Binder changes at the surface of a Lysobacter DUF3558 domain-containing protein

The starting design is a 73-residue minibinder that meets its target, a DUF3558 domain-containing protein from Lysobacter, through three strands and nearby loops. All structures and outcomes here are computed predictions, and real binding may differ.

Target sequence: MRLIGMSLAAVLLCACSPASDAPTPVAAANAPDASSSDSVDIEPTVDAPPPVHEPGTPATARSEYSSLAVADCKLTERLEETGDTTHRCPGVANYVLDMHDSDARMSLDVIADGAQPQSLEFWSVASGAFSNLGPRVEWRYPAEAKQPNALIVRYDAFEQPEQPERPTSYLLVVKLAASDSCLVAKLPPGPGQNESARVAADKAQTSACLTPR

Starting design: NRELEIYKSEAYRKAVREIFRENGLSFFAFGEDRPAPGVEVLSLTETEDETEIVLQYRVGNRIKSATLRIPKQ

A model of the two together, with the target as the first chain:
């Protein structure tokens, strides 16, 4: 049918209701510590150890956190033709991150002090869909290490065509290396996701890089 | 092919500009081979009389969608 429809921009905007089943941000409200009998924040149990050994903790891996919130980052580039942006965000130890927003697809570069940025290319390795990053990065340190060797970040991929406004909320695990840091795991949502991501992070140095999809 | 013809059409481009205007989004140049910066086409379905396009786009930190119905020419 040839038609005239050129004067007809029939636009039907369907507002998919946002998922209003987002409960409180996390089921973790009170969960961990309902037992108030020992609910001072603290503790070492009676194992009285100070909660900690000196750095490096007693043979257990540990985490530090940094922010990806835009307010905590500095805009360093904006491409006027596309609206793509780069923000430099703080890291830990000798690291900073460049947070890229390219065509609504988020990724990170890892930058060690004085080194060239190492692009992680989440859009080619994790998902080609529109995405958002969570507001924090978790940096994993092996027991007794002074430098992290992996990081974990939340990655919301809007890859469900029949629910285009609902993300698949992955945790991405990156191994840190001198020149070829890479994504090594993409953990699906579900119970135990954080623990699984930490397990993957603690093995990251012996894990293969994921390949582009 | 047919998708490229739709992406160049004035009906499609006008609809995308309207979505951007209604949401306070910056306009960027339309490409010839792609939907538009910041827009993804999730599906394109043709019937005898129209083409139905489901779009995805971002407003702030939210992802939204829209369905366009463009009469066939």
């Amino acid at each position: 049918m040839r038609l005239i429809g050129m004067s007809l921009a029939a636009v039907l905007l369907c507002a998919c209701s946002p998922a209003s089943d987002a409960p409180t941000p996390v089921a973790a409200a009170n969960a961990p510590d309902a037992s108030s009998s020992d609910s001072v924040d603290i503790e070492p149990t009676v194992d009285a150890p100070p909660p900690v050994h000196e750095p490096g903790t007693p043979a257990t891996a540990r985490s530090e956190y940094s922010s990806l919130a835009v307010a905590d980052c500095k805009l360093t580039e904006r491409l006027e033709e596309t609206g793509d942006t780069t923000h430099r965000c703080p890291g830990v130890a000798n690291y900073v991150l460049d947070m890229h927003d390219s065509d609504a697809r988020m990724s990170l570069d890892v930058i060690a002090d004085g080194a060239q940025p190492q692009s992680l290319e989440f859009w080619s390795v994790a998902s080609g869909a529109f995405s958002n990053l969570g507001p924090r990065v978790e940096w994993r340190y092996p027991a007794e290490a002074k430098q992290p060797n992996a990081l974990i970040v939340r990655y919301d991929a809007f890859e469900q065509p029949e629910q285009p406004e609902r993300p698949t909320s992955y945790l991405l695990v990156v191994k840190l290396a001198a020149s070829d840091s890479c994504l090594v795991a993409k953990l699906p949502p579900g119970p135990g996701q954080n623990e699984s991501a930490r397990v993957a992070a603690d093995k990251a140095q012996t894990s293969a890089c994921l390949t582009p999809r | 092919n047919r998708e490229l013809e739709i992406y160049k059409s004035e009906a499609y481009r006008k609809a995308v500009r309207e979505i951007f205007r209604e949401n306070g989004l910056s306009f960027f140049a339309f490409g010839e081979d792609r939907p538009a910066p910041g827009v993804e086409v999730l599906s394109l379905t043709e019937t005898e009389d129209e083409t139905e396009i489901v779009l995805q786009y971002r407003v702030g930190n939210r992802i939204k969608s829209a369905t366009l119905r463009i009469p066939k020419q």

On the binder's first strand, E40 forms a salt bridge with target R105 and lies against F130, while L42 touches target P164. On the second, Q56 contacts F130 and hydrogen-bonds to the backbone of target F158 and P164, and R58 pairs with target D101 beside A104. On the third, I63 covers F130 and F158, while S65 touches P164 and hydrogen-bonds to target E165. In the binder's loops, F28 rests on target residues E80 to G83, and G38 and N61 make backbone hydrogen bonds to target D103 and N132, respectively. Each mutant is built on the running best and compared with it, and all changes are to the binder.

E40Q ranks about level with the start and is not kept. The pose shifts, and the salt bridge with target R105 becomes a hydrogen bond while contact with F130 remains. This suggests that position 40 can do without a negative charge.

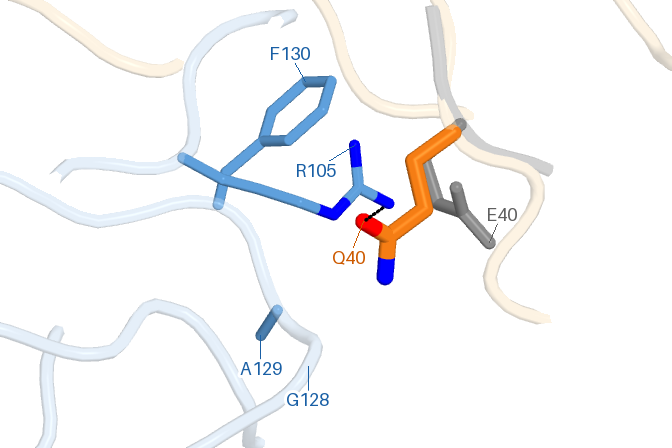
E40Q near target R105 and F130, with the old side chain in gray, the new one in orange and target residues in blue. Throughout, dashed lines are the polar contacts of just the one model drawn; the text goes by what most predictions agree on, which may be fewer bonds.

Q56N is strongly disfavored by the calculation, which cannot place this mutant reliably. Asparagine has the same amide as glutamine on a chain one carbon shorter, so in this setting it may fall short of the backbone of target F158 and P164.

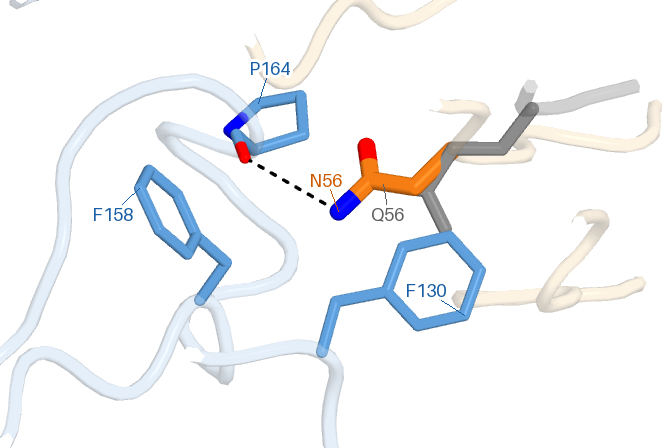
Q56N with target F130, F158 and P164.

A29I/P37E/E40D/R58Y ranks far lower and yields no dependable complex. Loop residues A29 and P37 only grazed the target, but E40D shortens the partner of target R105, and R58Y removes the charge that paired with D101. Disturbing both salt bridges is a plausible cause, though the changes cannot be separated.

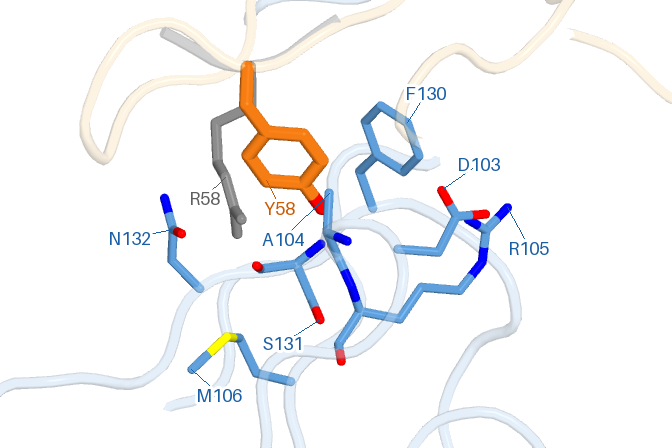
R58Y, overlaid on the earlier pose, near target A104, F130 and N132.

E40Q/L42M is predicted to strengthen binding and becomes the running best. Q40 again hydrogen-bonds to target R105. Where leucine reached only P164, M42 touches target E159, P161 and P164, and in the shifted pose binder Q56 also settles against P164. Since E40Q alone made little difference, the gain points to methionine, whose long, flexible chain seems to suit this proline-rich loop.

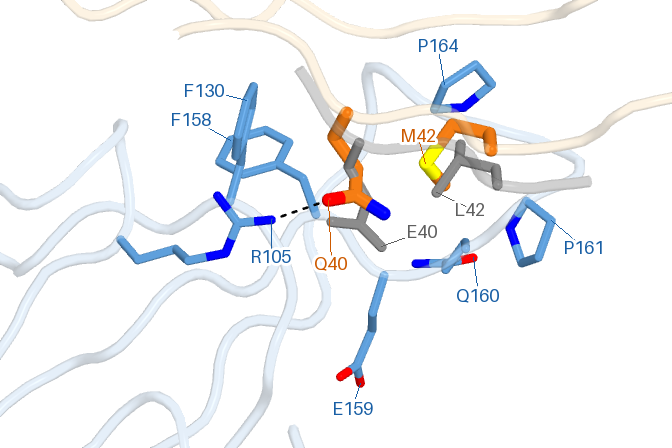
L42M and E40Q with target R105, F130, E159, P161 and P164.

M42F/R58N ranks much worse. F42 retains the methionine's contacts and adds target Q160, but N58 keeps only A104 and loses the salt bridge with D101. The pose shifts, and binder F28 leaves target E81, T82 and G83. Either the rigid ring or the missing charge could be responsible.

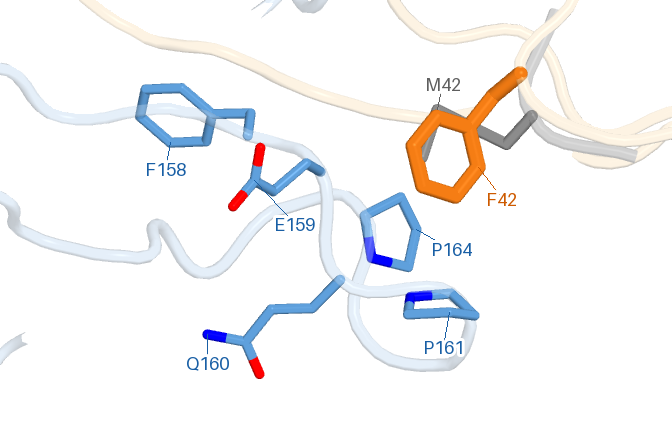
M42F beside the target loop from F158 to P164.

Q56N, now made alongside Q40 and M42, ranks higher and is carried forward. N56 still touches target F130 and P164 and bonds to the P164 backbone, but gives up the bond to F158. As the pose shifts, binder Q40 trades target R105 for hydrogen bonds to the backbone of F130 and F158 and contact with A129, while binder S65 loses a hydrogen bond to E165. The shorter side chain may let Q40 take over at F158, which would explain why the same change fared so differently in the starting design.

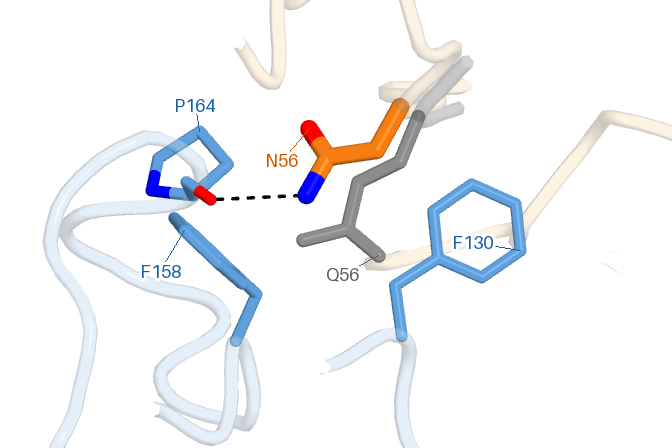
Q56N, made with Q40 and M42 present, among target F130, F158 and P164.

R58K/N61L/I63F/S65T is predicted to weaken binding sharply, and its placement is uncertain. Lysine keeps the charge that faced target D101 but lacks arginine's reach and forked tip. F63 and T65 add bulk where the third strand already met target F130, F158, P164 and E165, so crowding is possible. N61 had only slight contact with target N132.

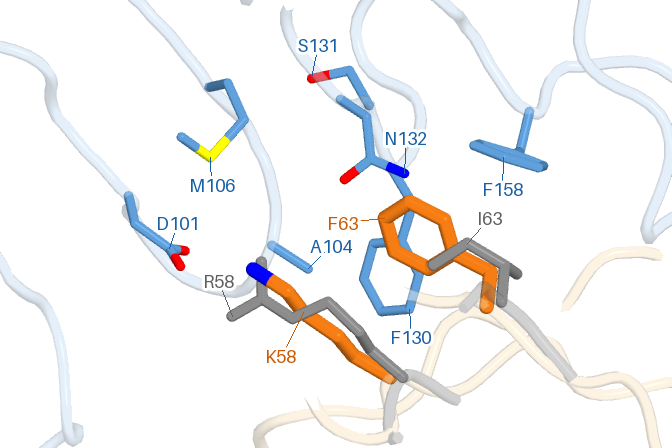
I63F and R58K, overlaid on the earlier pose, near target D101, F130 and F158.

The calculation strongly disfavors F28V/V39A/Q40L/K64R and finds no trustworthy pose. Leucine cannot make the side-chain hydrogen bonds that Q40 offered to the backbone of target F130 and F158, and valine offers less surface to target E81 to G83 than the ring did. These are likelier causes than the changes at V39 and K64, which scarcely met the target.

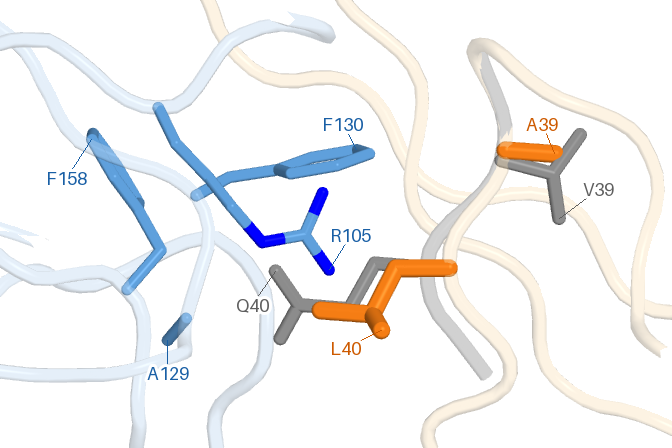
Q40L and V39A near target R105, A129, F130 and F158.

F28Y/G31P/S65A/I70V ranks better, and all its changes enter the running best. Y28 covers target E81 to G83 as phenylalanine did. A65 keeps contact with P164 and E165 and the backbone hydrogen bond to E165, which needs no side-chain hydroxyl. Positions 31 and 70 have no lasting target contact before or after. The contacts do not explain the gain, although proline might stiffen the binder's loop.

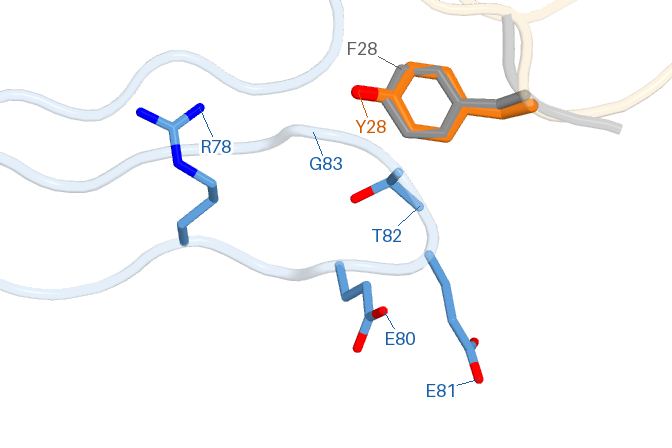
F28Y beside target residues E80 to G83.

Y28F/Q40R/T51V/A65S ranks far lower. R40 still touches target A129 and F130, but loses the backbone hydrogen bonds and brings a positive charge close to target R105. F28 loses G83, binder N56 loses its side-on contact with P164, and position 51 stays clear of the target. S65 regains a hydrogen bond to E165. Because F28 and S65 both served in earlier running bests, repulsion and lost bonds at position 40 are the leading suspects.

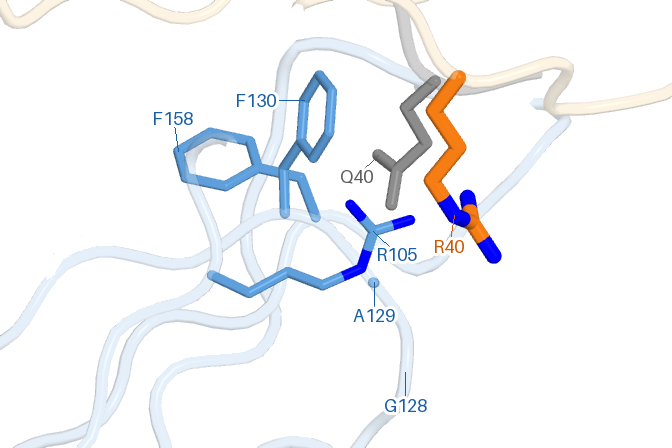
Q40R near target R105, F130 and F158, with the old binder overlaid on the new pose.

Y28V/M42R/R58A/K64V is predicted to weaken binding greatly, and the binder adopts a different pose. R42 gains a salt bridge with target E162 and a hydrogen bond to the P161 backbone, but leaves E159, Q160 and P164. A58 loses D101, V28 retains only E81, and V64 drifts from E165 to brush target V11 and L12. The new salt bridge apparently cannot make up for the lost anchors.

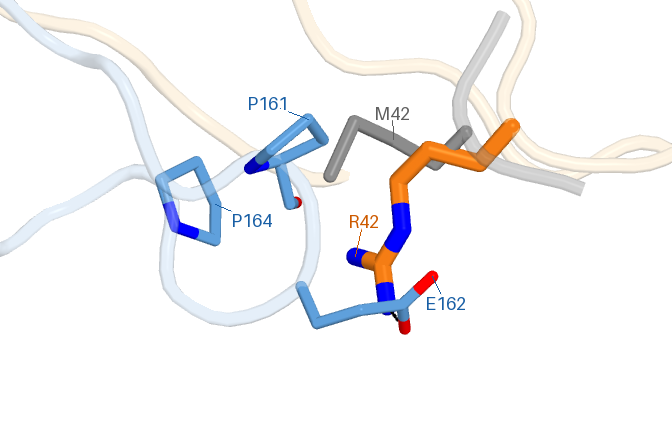
M42R with target P161, E162 and P164, with the old binder overlaid on the new pose.

P37H/Q40I/I63V/R69I ranks much worse, with no reliable docking. Isoleucine removes the amide that bonded to the backbone of target F130 and F158, and V63 trims the nonpolar cover over their rings. Both could matter, whereas P37 only skimmed target D103 and R69 had no stable contact.

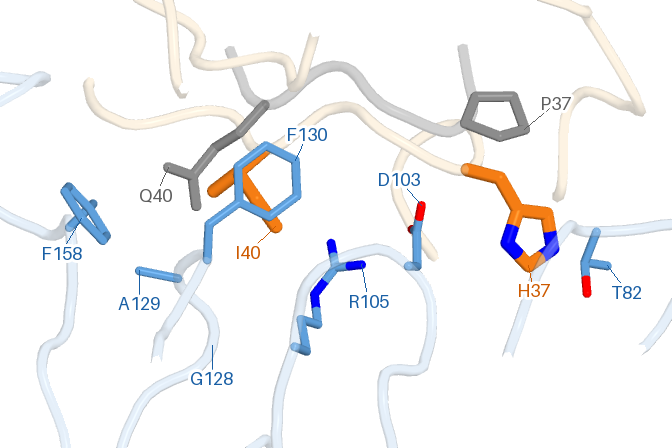
Q40I and P37H near target D103, R105, F130 and F158.

Y28I/A65Q is heavily disfavored, and the model cannot settle on a complex. A branched side chain replaces the flat ring on target E81 to G83, while a long one replaces alanine next to P164 and E165. Poorer fit at either site could account for the result.

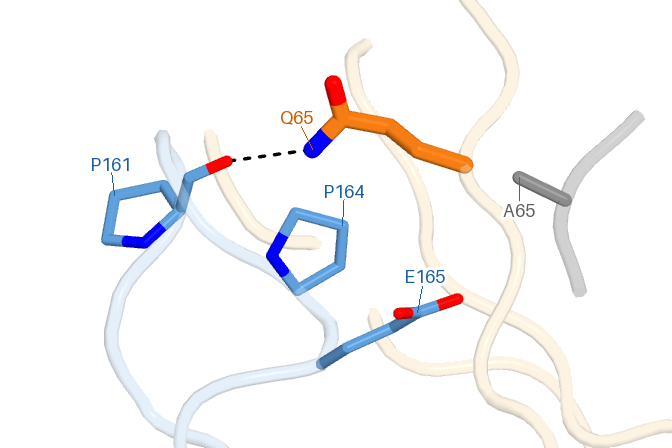
A65Q beside target P161, P164 and E165.

V39A/E52W/R58K/T67I ranks lower. In a shifted pose, K58 stays on target A104 but exchanges the D101 salt bridge for a hydrogen bond to N132, suggesting that charge alone does not replace arginine. A39 remains marginal and W52 has no steady contact. I67 newly meets target M1 to L3 and pairs with the backbone of R2 and I4, though contacts with a possibly flexible chain end deserve caution.

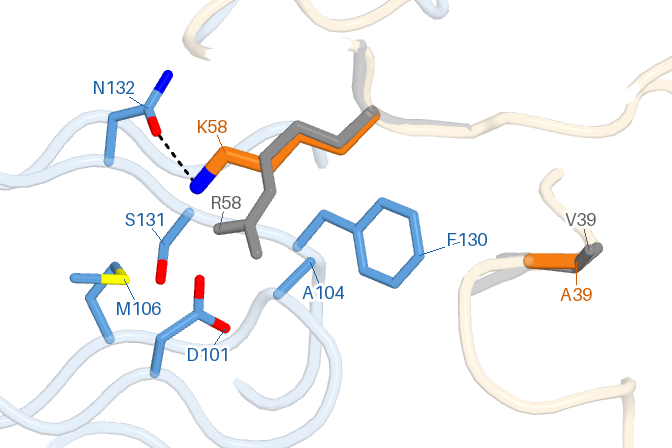
R58K and V39A near target D101, A104, F130 and N132, with the old binder overlaid on the new pose.

Q40I/N56I/R58I/I63M ranks far worse and cannot be positioned with confidence. The isoleucines remove the side chains that bonded to the backbone of target F130, F158 and P164 and paired with D101, while M63 alters the cover over F130 and F158. Despite its aromatic rings, this site probably needs polar partners too.

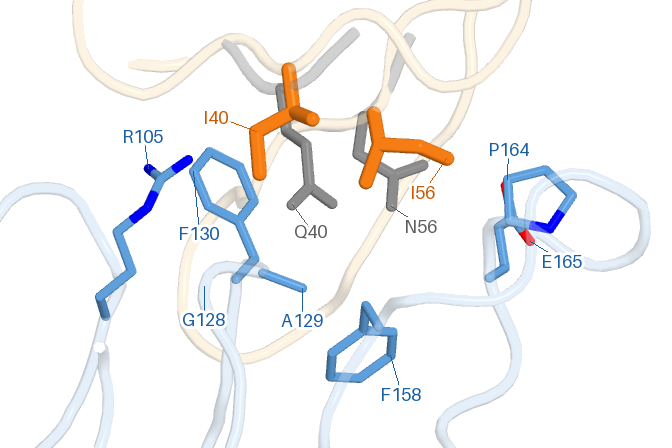
Q40I and N56I, overlaid on the earlier pose, near target R105, F130, F158 and P164.

The best design overall carries F28Y/G31P/E40Q/L42M/Q56N/S65A/I70V. It ranks far higher than the start, and its interface is predicted with confidence.

Final design: NRELEIYKSEAYRKAVREIFRENGLSFYAFPEDRPAPGVQVMSLTETEDETEIVLNYRVGNRIKAATLRVPKQ

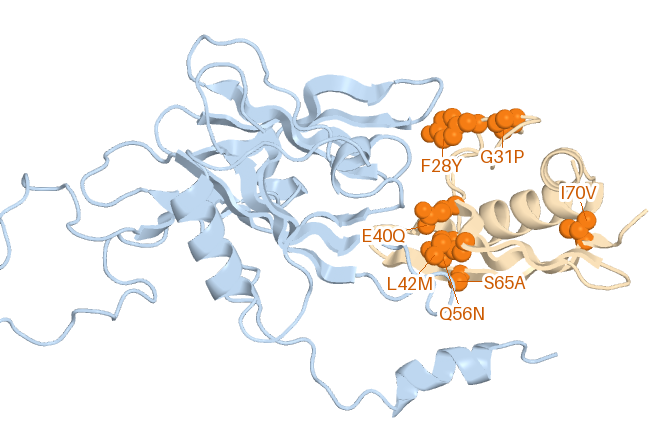
The final complex, with the target in pale blue, the binder in pale orange and side chains that differ from the start as orange spheres.

The predictions favor a binder that covers target F130, F158 and P164 while hydrogen-bonding to their backbone. Binder Q40 and N56 supply the amides, with asparagine favored only once Q40 and M42 are present. Nonpolar cover comes from I63 on the phenylalanines, V54 on P164 and flexible M42 along E159 to P164. Around this center, the calculation favors arginine at 58 for target D101, an aromatic ring at 28 for E81 to G83, and a small residue at 65 beside P164 and E165, with backbone bonds from binder G38 and N61 to target D103 and N132.

The choices to avoid are a nonpolar or positive residue at 40, replacement of R58 or I63, a branched aliphatic residue at 28, and added bulk at 65. These appeared only in combination with other changes, so each is a pattern in the predictions whose individual cost remains untested.